# Reading the interface between a minibinder and a bacterial nuclease

The starting design is a 73-residue minibinder that rests its second and third helices against a bacterial putative pre-16S rRNA nuclease.

Target sequence: MRWLGLDVGQRRIGIALSDPLELFAQGYSVLERSQSLNRDLEYLSGVIARETVEGIVIGLPKNMNGTEGPMAEKVRDFGRRLEEKTGLPVIFWDERLTTLAAERTLLEADLSRKKRKQKIDQVAAVFILQNYLDYRRKG

Starting binder: YEPLYRGNRALKRHVRRELRALGRDPEPVLGRLDDQFARLIAAGKENGSEDNARVQFFLLQKFFAQFLRQIAQ

Folding the sequences together gives this model.
């Protein structure tokens, strides 16, 4: 079963894709968001169809105290619309630790601050998806 | 891209050794590693960014380490 991992931001969506055996996530691309929610959803539906995706994991940006703010509400709405459009299950995954892990990874890879900023969304999506895959393997 | 190929060979040797020590057949996992490595190289060349390939390989190393720890439990 192939999974799609998403880090949904205001300007960009980081996209990661799993292997069909659900072992490992890898960065797929970064979508520069259009001014049209429907266009963004159509793009992702195209990726989903082309790659034969059967499940979707979306990072949920919670406050560090565990509460949800306006961005989390936007992300939940995005996920529900994507579920409606594709018919695929959408899982919301707490991303508080994945953003930190992504940033740490980019620092360890010795990337400049400018380059880290350019790649953070895709790497965050990879961690979101990978953490979910690891969770499923245990469960 | 040469350092990535060297790194991948070292990673494969490590994964093979660790899986064998756990009594597991390494070949299915190594097949996935080969596929993932091929994809990150292709994506790096398509985007003209060896930095992207380097980041993806660093992630691959981290995830294999996590995978090995998980199955050792």
């Amino acid at each position: 079963m192939r999974w799609l991992g998403l880090d949904v931001g205001q300007r960009r969506i980081g996209i990661a894709l799993s292997d069909p055996l659900e072992l490992f996530a890898q960065g797929y691309s970064v979508l520069e968001r259009s001014q049209s929610l429907n266009r963004d959803l159509e793009y992702l539906s195209g990726v989903i169809a082309r790659e034969t995706v059967e499940g979707i994991v979306i990072g949920l940006p919670k406050n560090m105290n565990g509460t949800e703010g306006p961005m989390a509400e936007k992300v939940r709405d995005f996920g529900r619309r994507l579920e409606e459009k594709t018919g695929l299950p959408v899982i919301f995954w707490d991303e508080r630790l994945t953003t930190l892990a992504a940033e740490r990874t980019l620092l360890e890879a010795d990337l400049s601050r400018k380059k880290r900023k350019q790649k953070i969304d895709q790497v965050a999506a990879v961690f979101i998806l990978q953490n979910y895959l690891d969770y499923r393997r245990k469960g | 891209y040469e350092p990535l190929y060297r790194g991948n060979r070292a990673l494969k040797r490590h994964v093979r050794r660790e899986l064998r020590a756990l009594g597991r057949d390494p070949e299915p996992v190594l097949g996935r590693l080969d596929d993932q490595f091929a994809r990150l190289i292709a994506a790096g060349k398509e985007n003209g960014s060896e930095d992207n390939a380097r980041v993806q390989f660093f992630l691959l190393q981290k995830f294999f380490a996590q995978f090995l720890r998980q199955i050792a439990q």

The binder's helix 2 lies beside a target loop and strand running from Leu21 to Gln26. Helix 3 crosses the target's helices, setting its Leu59 and Phe63 against the target's Val126 and Phe127, and also reaches Phe24 in the target loop.

Every structure and outcome here reflects a computer model's view of the interface, not a laboratory measurement. Each variant mutates the best binder so far, called the incumbent, and is compared with it.

## 1. Position 32

Does the variant with valine in place of Arg32 outperform the starting design? Yes, it is predicted to bind far better, and it becomes the incumbent.

On helix 2, arginine lies against the target's Leu21 and Leu23. Valine keeps those neighbours and adds Asp19 and Phe24, while the binder's Gln36 gains a hydrogen bond to the Phe24 backbone. A compact nonpolar side chain probably suits this largely hydrophobic loop better than a long, charged one.

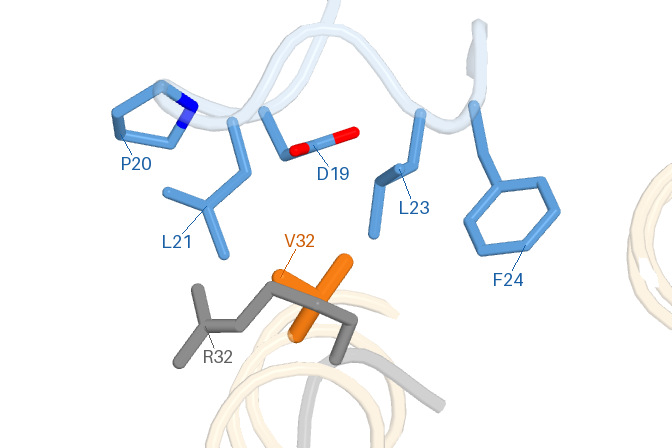
Valine (orange) in place of Arg32 (grey), with target residues Asp19, Pro20, Leu21, Leu23 and Phe24 in blue. Only one of the repeated predictions is pictured each time, with dashes for its possible hydrogen bonds; only those that persist from model to model count as bonds in the text.

## 2. Position 36

Is complex formation favoured or disfavoured by methionine in place of Gln36? Neither, in the prediction, so the incumbent stays.

This helix 2 position trades its hydrogen bond to the target's Phe24 backbone for packing against that residue. Its contact with the target's Gln26 survives, including a backbone hydrogen bond that needs no particular side chain. The exchange appears roughly even.

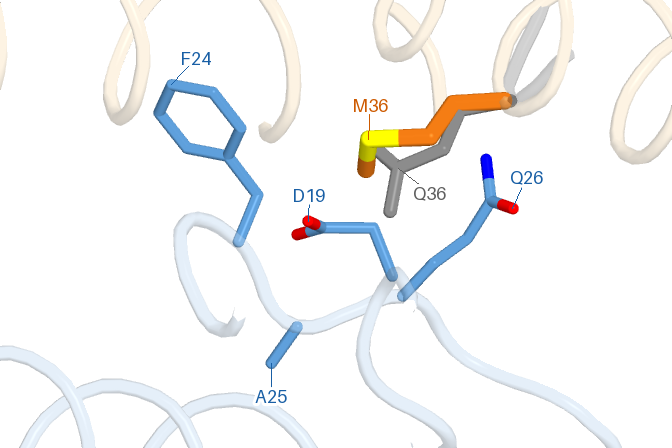
Methionine in place of Gln36, with the target's Asp19, Phe24, Ala25 and Gln26.

## 3. Positions 39 and 59

With leucine in place of Arg39 and histidine in place of Leu59, how does the binder compare with the incumbent? Its predicted binding is far worse, and it is dropped.

In the incumbent, Arg39 on helix 2 forms a salt bridge with the target's Glu51, despite lying near the target's positive Arg2. Leu59 on helix 3 nestles against the target's Thr105, Val123 and Phe127. The variant cannot be placed reliably, so its contacts are unknown. Polar histidine may suit that mostly nonpolar patch poorly, but either mutation could be responsible.

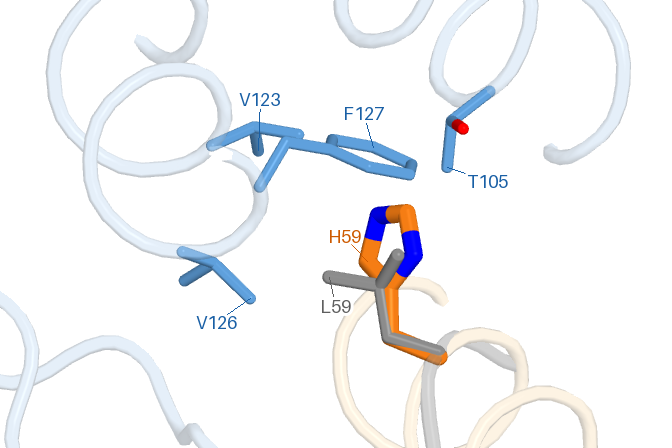
Histidine in place of Leu59, overlaid on the incumbent's pose, with the target's Thr105, Val123, Val126 and Phe127.

## 4. Positions 51 and 66

Is a variant with glutamate in place of Asp51 and lysine in place of Gln66 worth synthesizing for tighter binding? Probably not; predicted binding looks unchanged, and neither mutation is kept.

Both sit on helix 3. Glutamate preserves the salt bridge to the target's Lys115 and adds packing there and at Leu111. Lysine turns a hydrogen bond with the target's Asp134 into a salt bridge. Such charge pairs may gain little because water competes for them.

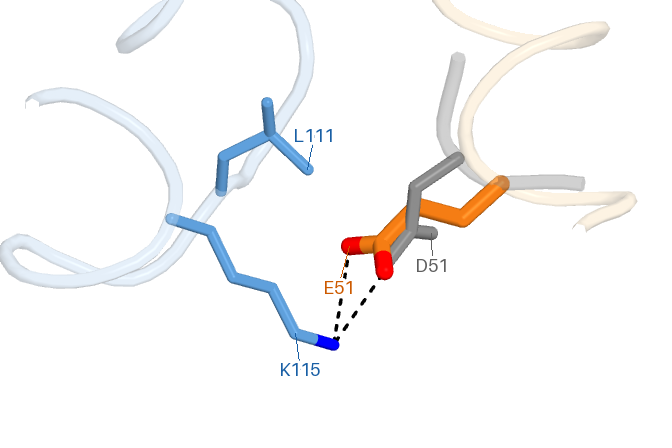
Glutamate in place of Asp51, with the target's Leu111 and Lys115.

## 5. Positions 32 and 40

Where does a variant with alanine in place of Val32 and valine in place of Leu40 land? Below the incumbent in predicted binding, so it is set aside.

Alanine retains the target's Asp19 but loses Leu21, Leu23 and Phe24. Further along helix 2, Val40 rests against the target's Gln26, which leucine only grazes. The target's Phe24 also gains the binder's Leu60 as a neighbour and loses its Phe67. Alanine is plausibly too small to cover the loop, although its effect is not isolated.

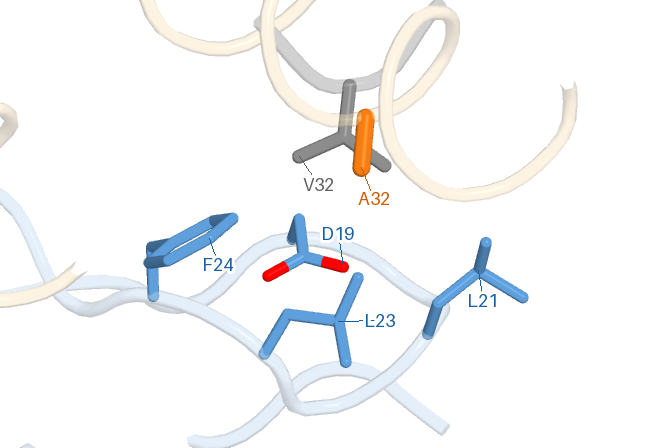
Alanine in place of Val32, with the target's Asp19, Leu21, Leu23 and Phe24.

## 6. Position 32

Does the variant with methionine in place of Val32 outperform the incumbent? No, it is predicted to underperform, and valine stays.

Methionine reaches the target's Asp19, Leu21 and Phe24 but misses Leu23. The binder's Gln36 loses its hydrogen bond to the Phe24 backbone, although its Asp51 gains packing against the target's Lys115. Hydrophobicity alone seems insufficient here: valine's short, branched shape probably matters too.

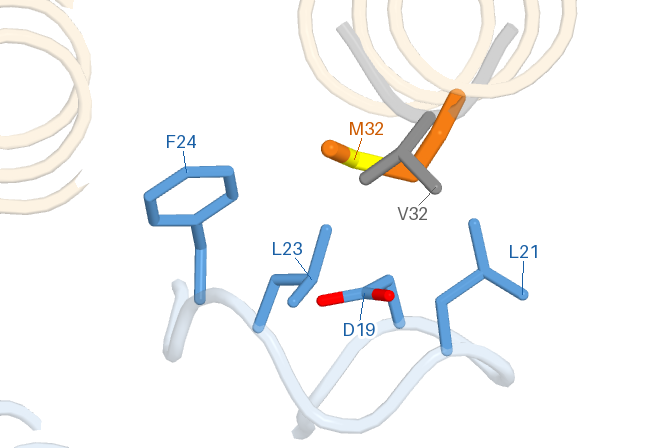
Methionine in place of Val32, with the target's Asp19, Leu21, Leu23 and Phe24.

## 7. Position 64

Is complex formation favoured or disfavoured by alanine in place of Phe64? Strongly favoured, according to the prediction, and this variant becomes the incumbent.

From helix 3, either side chain touches the target's Phe24. With alanine, however, the binder's Val29 and Leu33 also reach that ring, and its Gln36 shifts a hydrogen bond from the Phe24 backbone to the target's Gln26. Removing bulk probably lets helix 2 close around Phe24. A residue can make a contact while obstructing better ones.

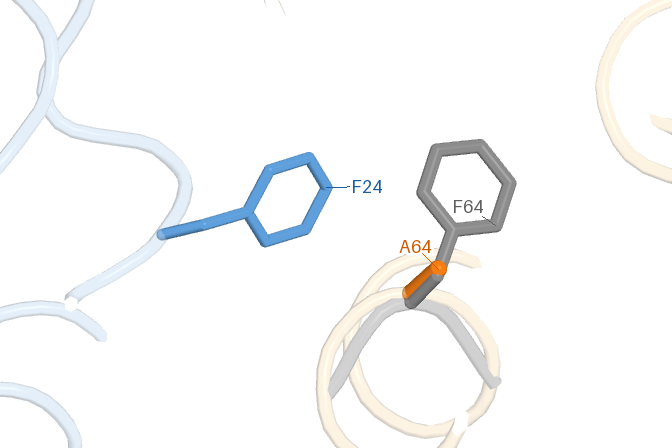
Alanine in place of Phe64, with the target's Phe24.

## 8. Positions 39 and 54

With proline in place of Arg39 and glutamine in place of Arg54, how does the binder compare? It is predicted to bind far worse than the incumbent, so both arginines stay.

Neither new residue holds a consistent contact with the target. Position 39 loses its salt bridge to the target's Glu51, and position 54, on helix 3, loses its hydrogen bond to the target's Ala109 backbone. Proline, lacking a backbone amide hydrogen, may also distort helix 2. These possible costs cannot be separated.

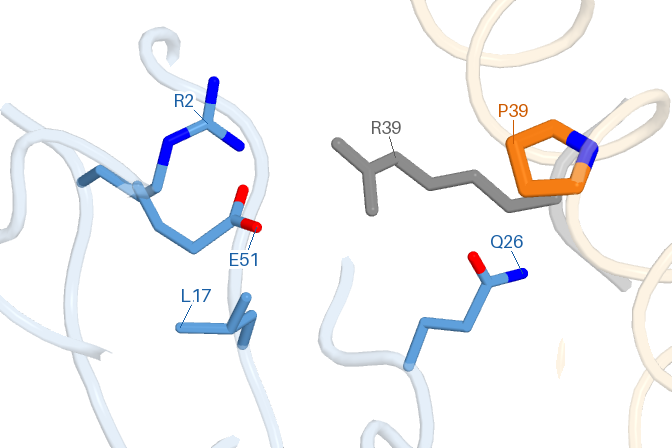
Proline in place of Arg39, with the target's Arg2, Leu17, Gln26 and Glu51.

## 9. Position 70

Is a variant with tyrosine in place of Gln70 worth making for tighter binding? Probably not; computed binding is about the same, and glutamine remains.

Near the end of helix 3, glutamine hydrogen-bonds to the target's Arg137 and the backbone of its Asp134. Tyrosine bonds to the Arg137 backbone instead. Both lie along the target's Arg137 and Lys138, whose flexible side chains may accommodate either shape.

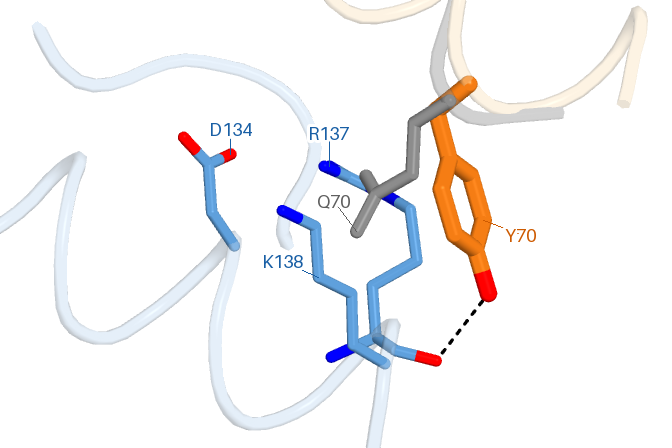
Tyrosine in place of Gln70, with the target's Asp134, Arg137 and Lys138.

## 10. Positions 52 and 56

Where does a variant with aspartate in place of Asn52 and asparagine in place of Gln56 land? On par in predicted binding, leaving the incumbent unchanged.

On helix 3, Asn52 only brushes the target's Lys119 and Gln122, whereas aspartate forms a salt bridge with Lys119. The shortened side chain at 56 touches the target's Gln26 but gives up hydrogen bonds to its Gln122 and Gly27 backbone. The binder's Leu59 also loses the target's Val123. Gains and losses may cancel, or each may be small.

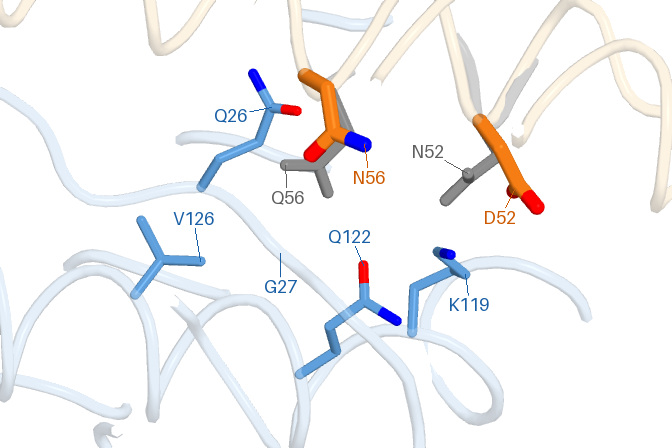
Asparagine in place of Gln56 and aspartate in place of Asn52, with the target's Gln26, Gly27, Lys119 and Gln122.

## 11. Positions 49 and 58

Does the variant with aspartate in place of Ser49 and isoleucine in place of Phe58 outperform the incumbent? Yes, its modelled binding is better, and both mutations carry forward.

Ser49, in a binder loop, has no lasting target contact, while aspartate forms a salt bridge with the target's Lys119. On helix 3, isoleucine lies against the target's Glu108 and Ala109, where phenylalanine meets Thr105 and Glu108. The binder's Lys62 leaves the target's Phe127 and pairs with Glu108. Better charge pairing may explain the gain, but neither mutation can claim it alone.

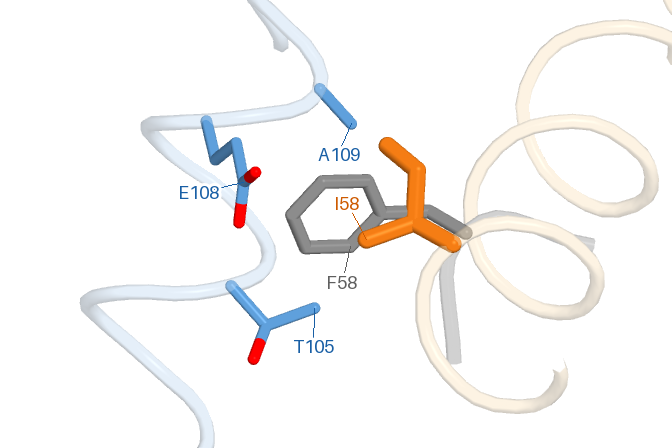
Isoleucine in place of Phe58, with the target's Thr105, Glu108 and Ala109.

## 12. Positions 60 and 62

Is complex formation favoured or disfavoured by arginine in place of both Leu60 and Lys62? Disfavoured, the model predicts, and the incumbent stands.

Leu60 on helix 3 presses against the target's Phe24; arginine there merely skims the target's Gln26. The binder's Val32 loses Phe24 as well. Arg62 keeps the salt bridge to the target's Glu108 and adds a hydrogen bond to its Thr105. Lost nonpolar cover around Phe24 plausibly outweighs that addition, though the mutations are only seen together.

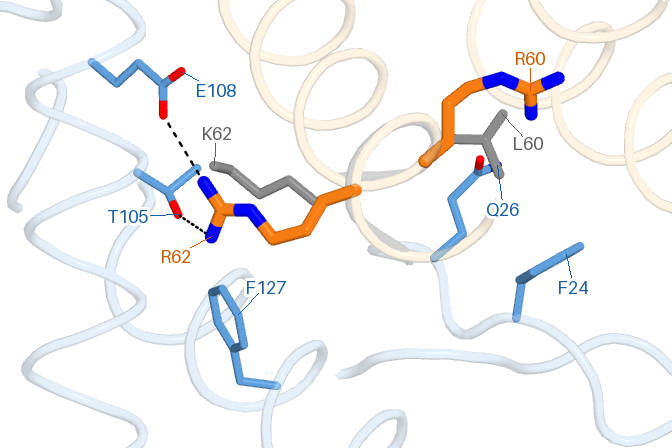
Arginine in place of Leu60 and Lys62, with the target's Phe24, Gln26, Thr105, Glu108 and Phe127.

## 13. Position 40

With methionine in place of Leu40, how does the binder compare with the incumbent? It is expected to bind comparably, so leucine stays.

Both side chains lean from helix 2 onto the target's Gln26, and the variant adds a backbone hydrogen bond to it. These similarly sized nonpolar residues appear to do much the same job.

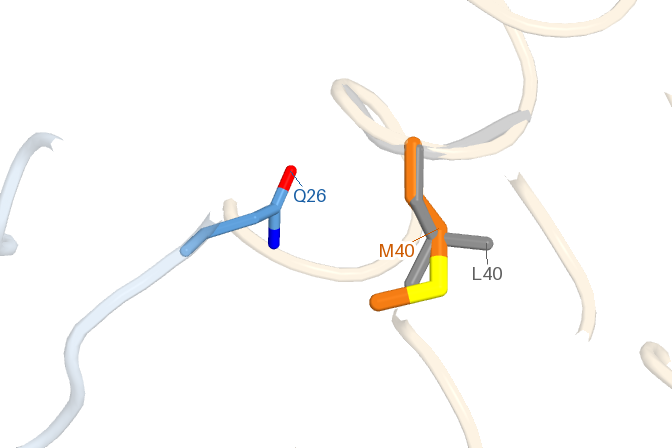
Methionine in place of Leu40, with the target's Gln26.

## 14. Position 56

Is a variant with glutamate in place of Gln56 worth synthesizing for tighter binding? Probably not; predicted binding hardly moves, and glutamine is retained.

Glutamate has nearly the same shape and preserves the packing against the target's Gln26 and the hydrogen bonds to its Gln122 and Gly27 backbone. Both side chains can accept hydrogen bonds, which may explain why the charge is tolerated.

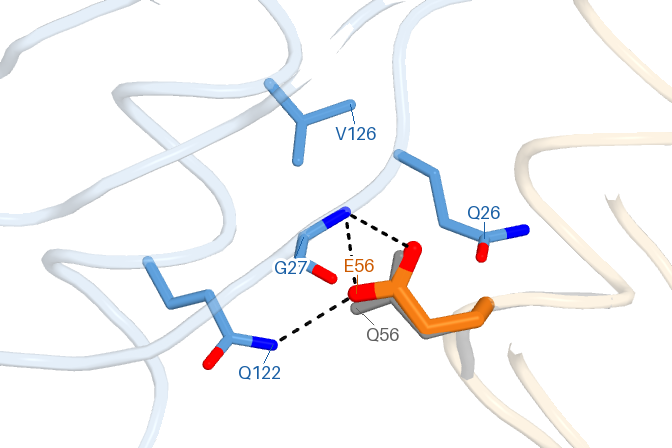
Glutamate in place of Gln56, with the target's Gln26, Gly27, Gln122 and Val126.

## 15. Position 49

Where does the variant with valine in place of Asp49 land? Below the incumbent in predicted binding, so aspartate stays.

Valine forfeits the salt bridge to the target's Lys119 and finds no stable partner. The binder's Asn52 now touches Lys119, apparently without compensating. This single mutation suggests that the loop's negative charge is useful, though valine might also suit the loop's shape less well.

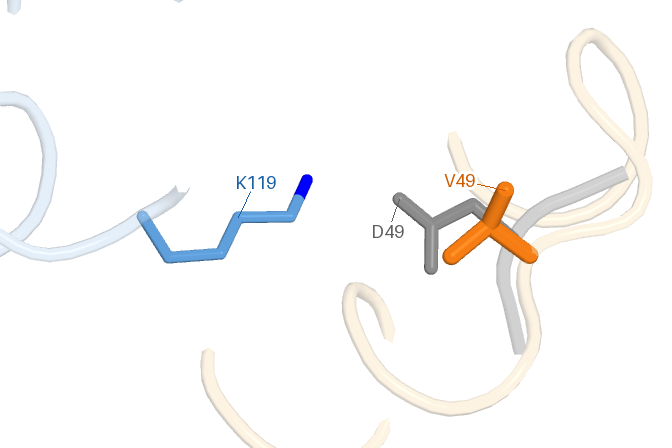
Valine in place of Asp49, with the target's Lys119.

## 16. Positions 40 and 63

Does the variant with asparagine in place of Leu40 and methionine in place of Phe63 outperform the incumbent? No, it is predicted to underperform and is not kept.

Asparagine swaps packing against the target's Gln26 for a hydrogen bond. On helix 3, methionine keeps the target's Phe24 and Gln130 and adds Ala25, but loses Val126 and Phe127. A broad aromatic ring may span this surface better, although position 40 could share the blame.

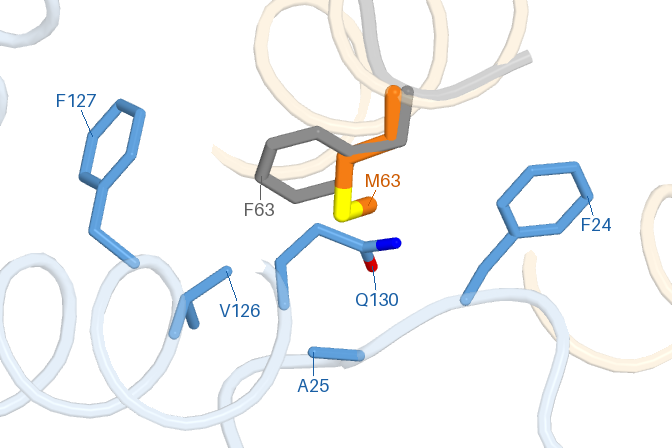
Methionine in place of Phe63, with the target's Phe24, Ala25, Val126, Phe127 and Gln130.

## What this target wants

The best design is variant 11, with a confidently modelled interface and predicted binding far better than the start. It carries valine in place of Arg32, aspartate in place of Ser49, isoleucine in place of Phe58 and alanine in place of Phe64.

Final binder: YEPLYRGNRALKRHVRRELRALGRDPEPVLGVLDDQFARLIAAGKENGDEDNARVQFILLQKFAAQFLRQIAQ

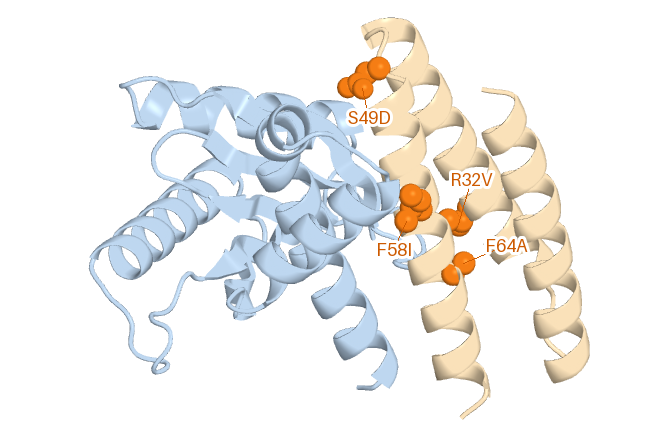
The final complex, with the target pale blue, the binder pale orange and side chains that differ from the start as orange spheres.

Above all, the predictions favour a fitted nonpolar enclosure for the target's Phe24, built from the binder's Val29, Val32, Leu33, Leu60, Phe63, Ala64 and Phe67. The clearest evidence supports compact, branched valine at 32 and small alanine at 64. Alongside, the binder's Leu59 and Phe63 supply hydrophobic cover for the target's Val126 and Phe127.

Around this centre, the predictions favour an acidic residue at 49 facing the target's Lys119. They also support keeping the binder's Arg39 and Arg54, though only through paired mutations. Binder positions 36, 51, 52, 56, 66 and 70 tolerate the alternatives tried without clear gain, as does position 40 with methionine.

The choices to avoid in the binder are arginine or methionine at 32, phenylalanine at 64 and valine at 49. Paired mutations also warn, less certainly, against alanine at 32, proline at 39, polar residues at 59 or 60, and giving up the ring at 63.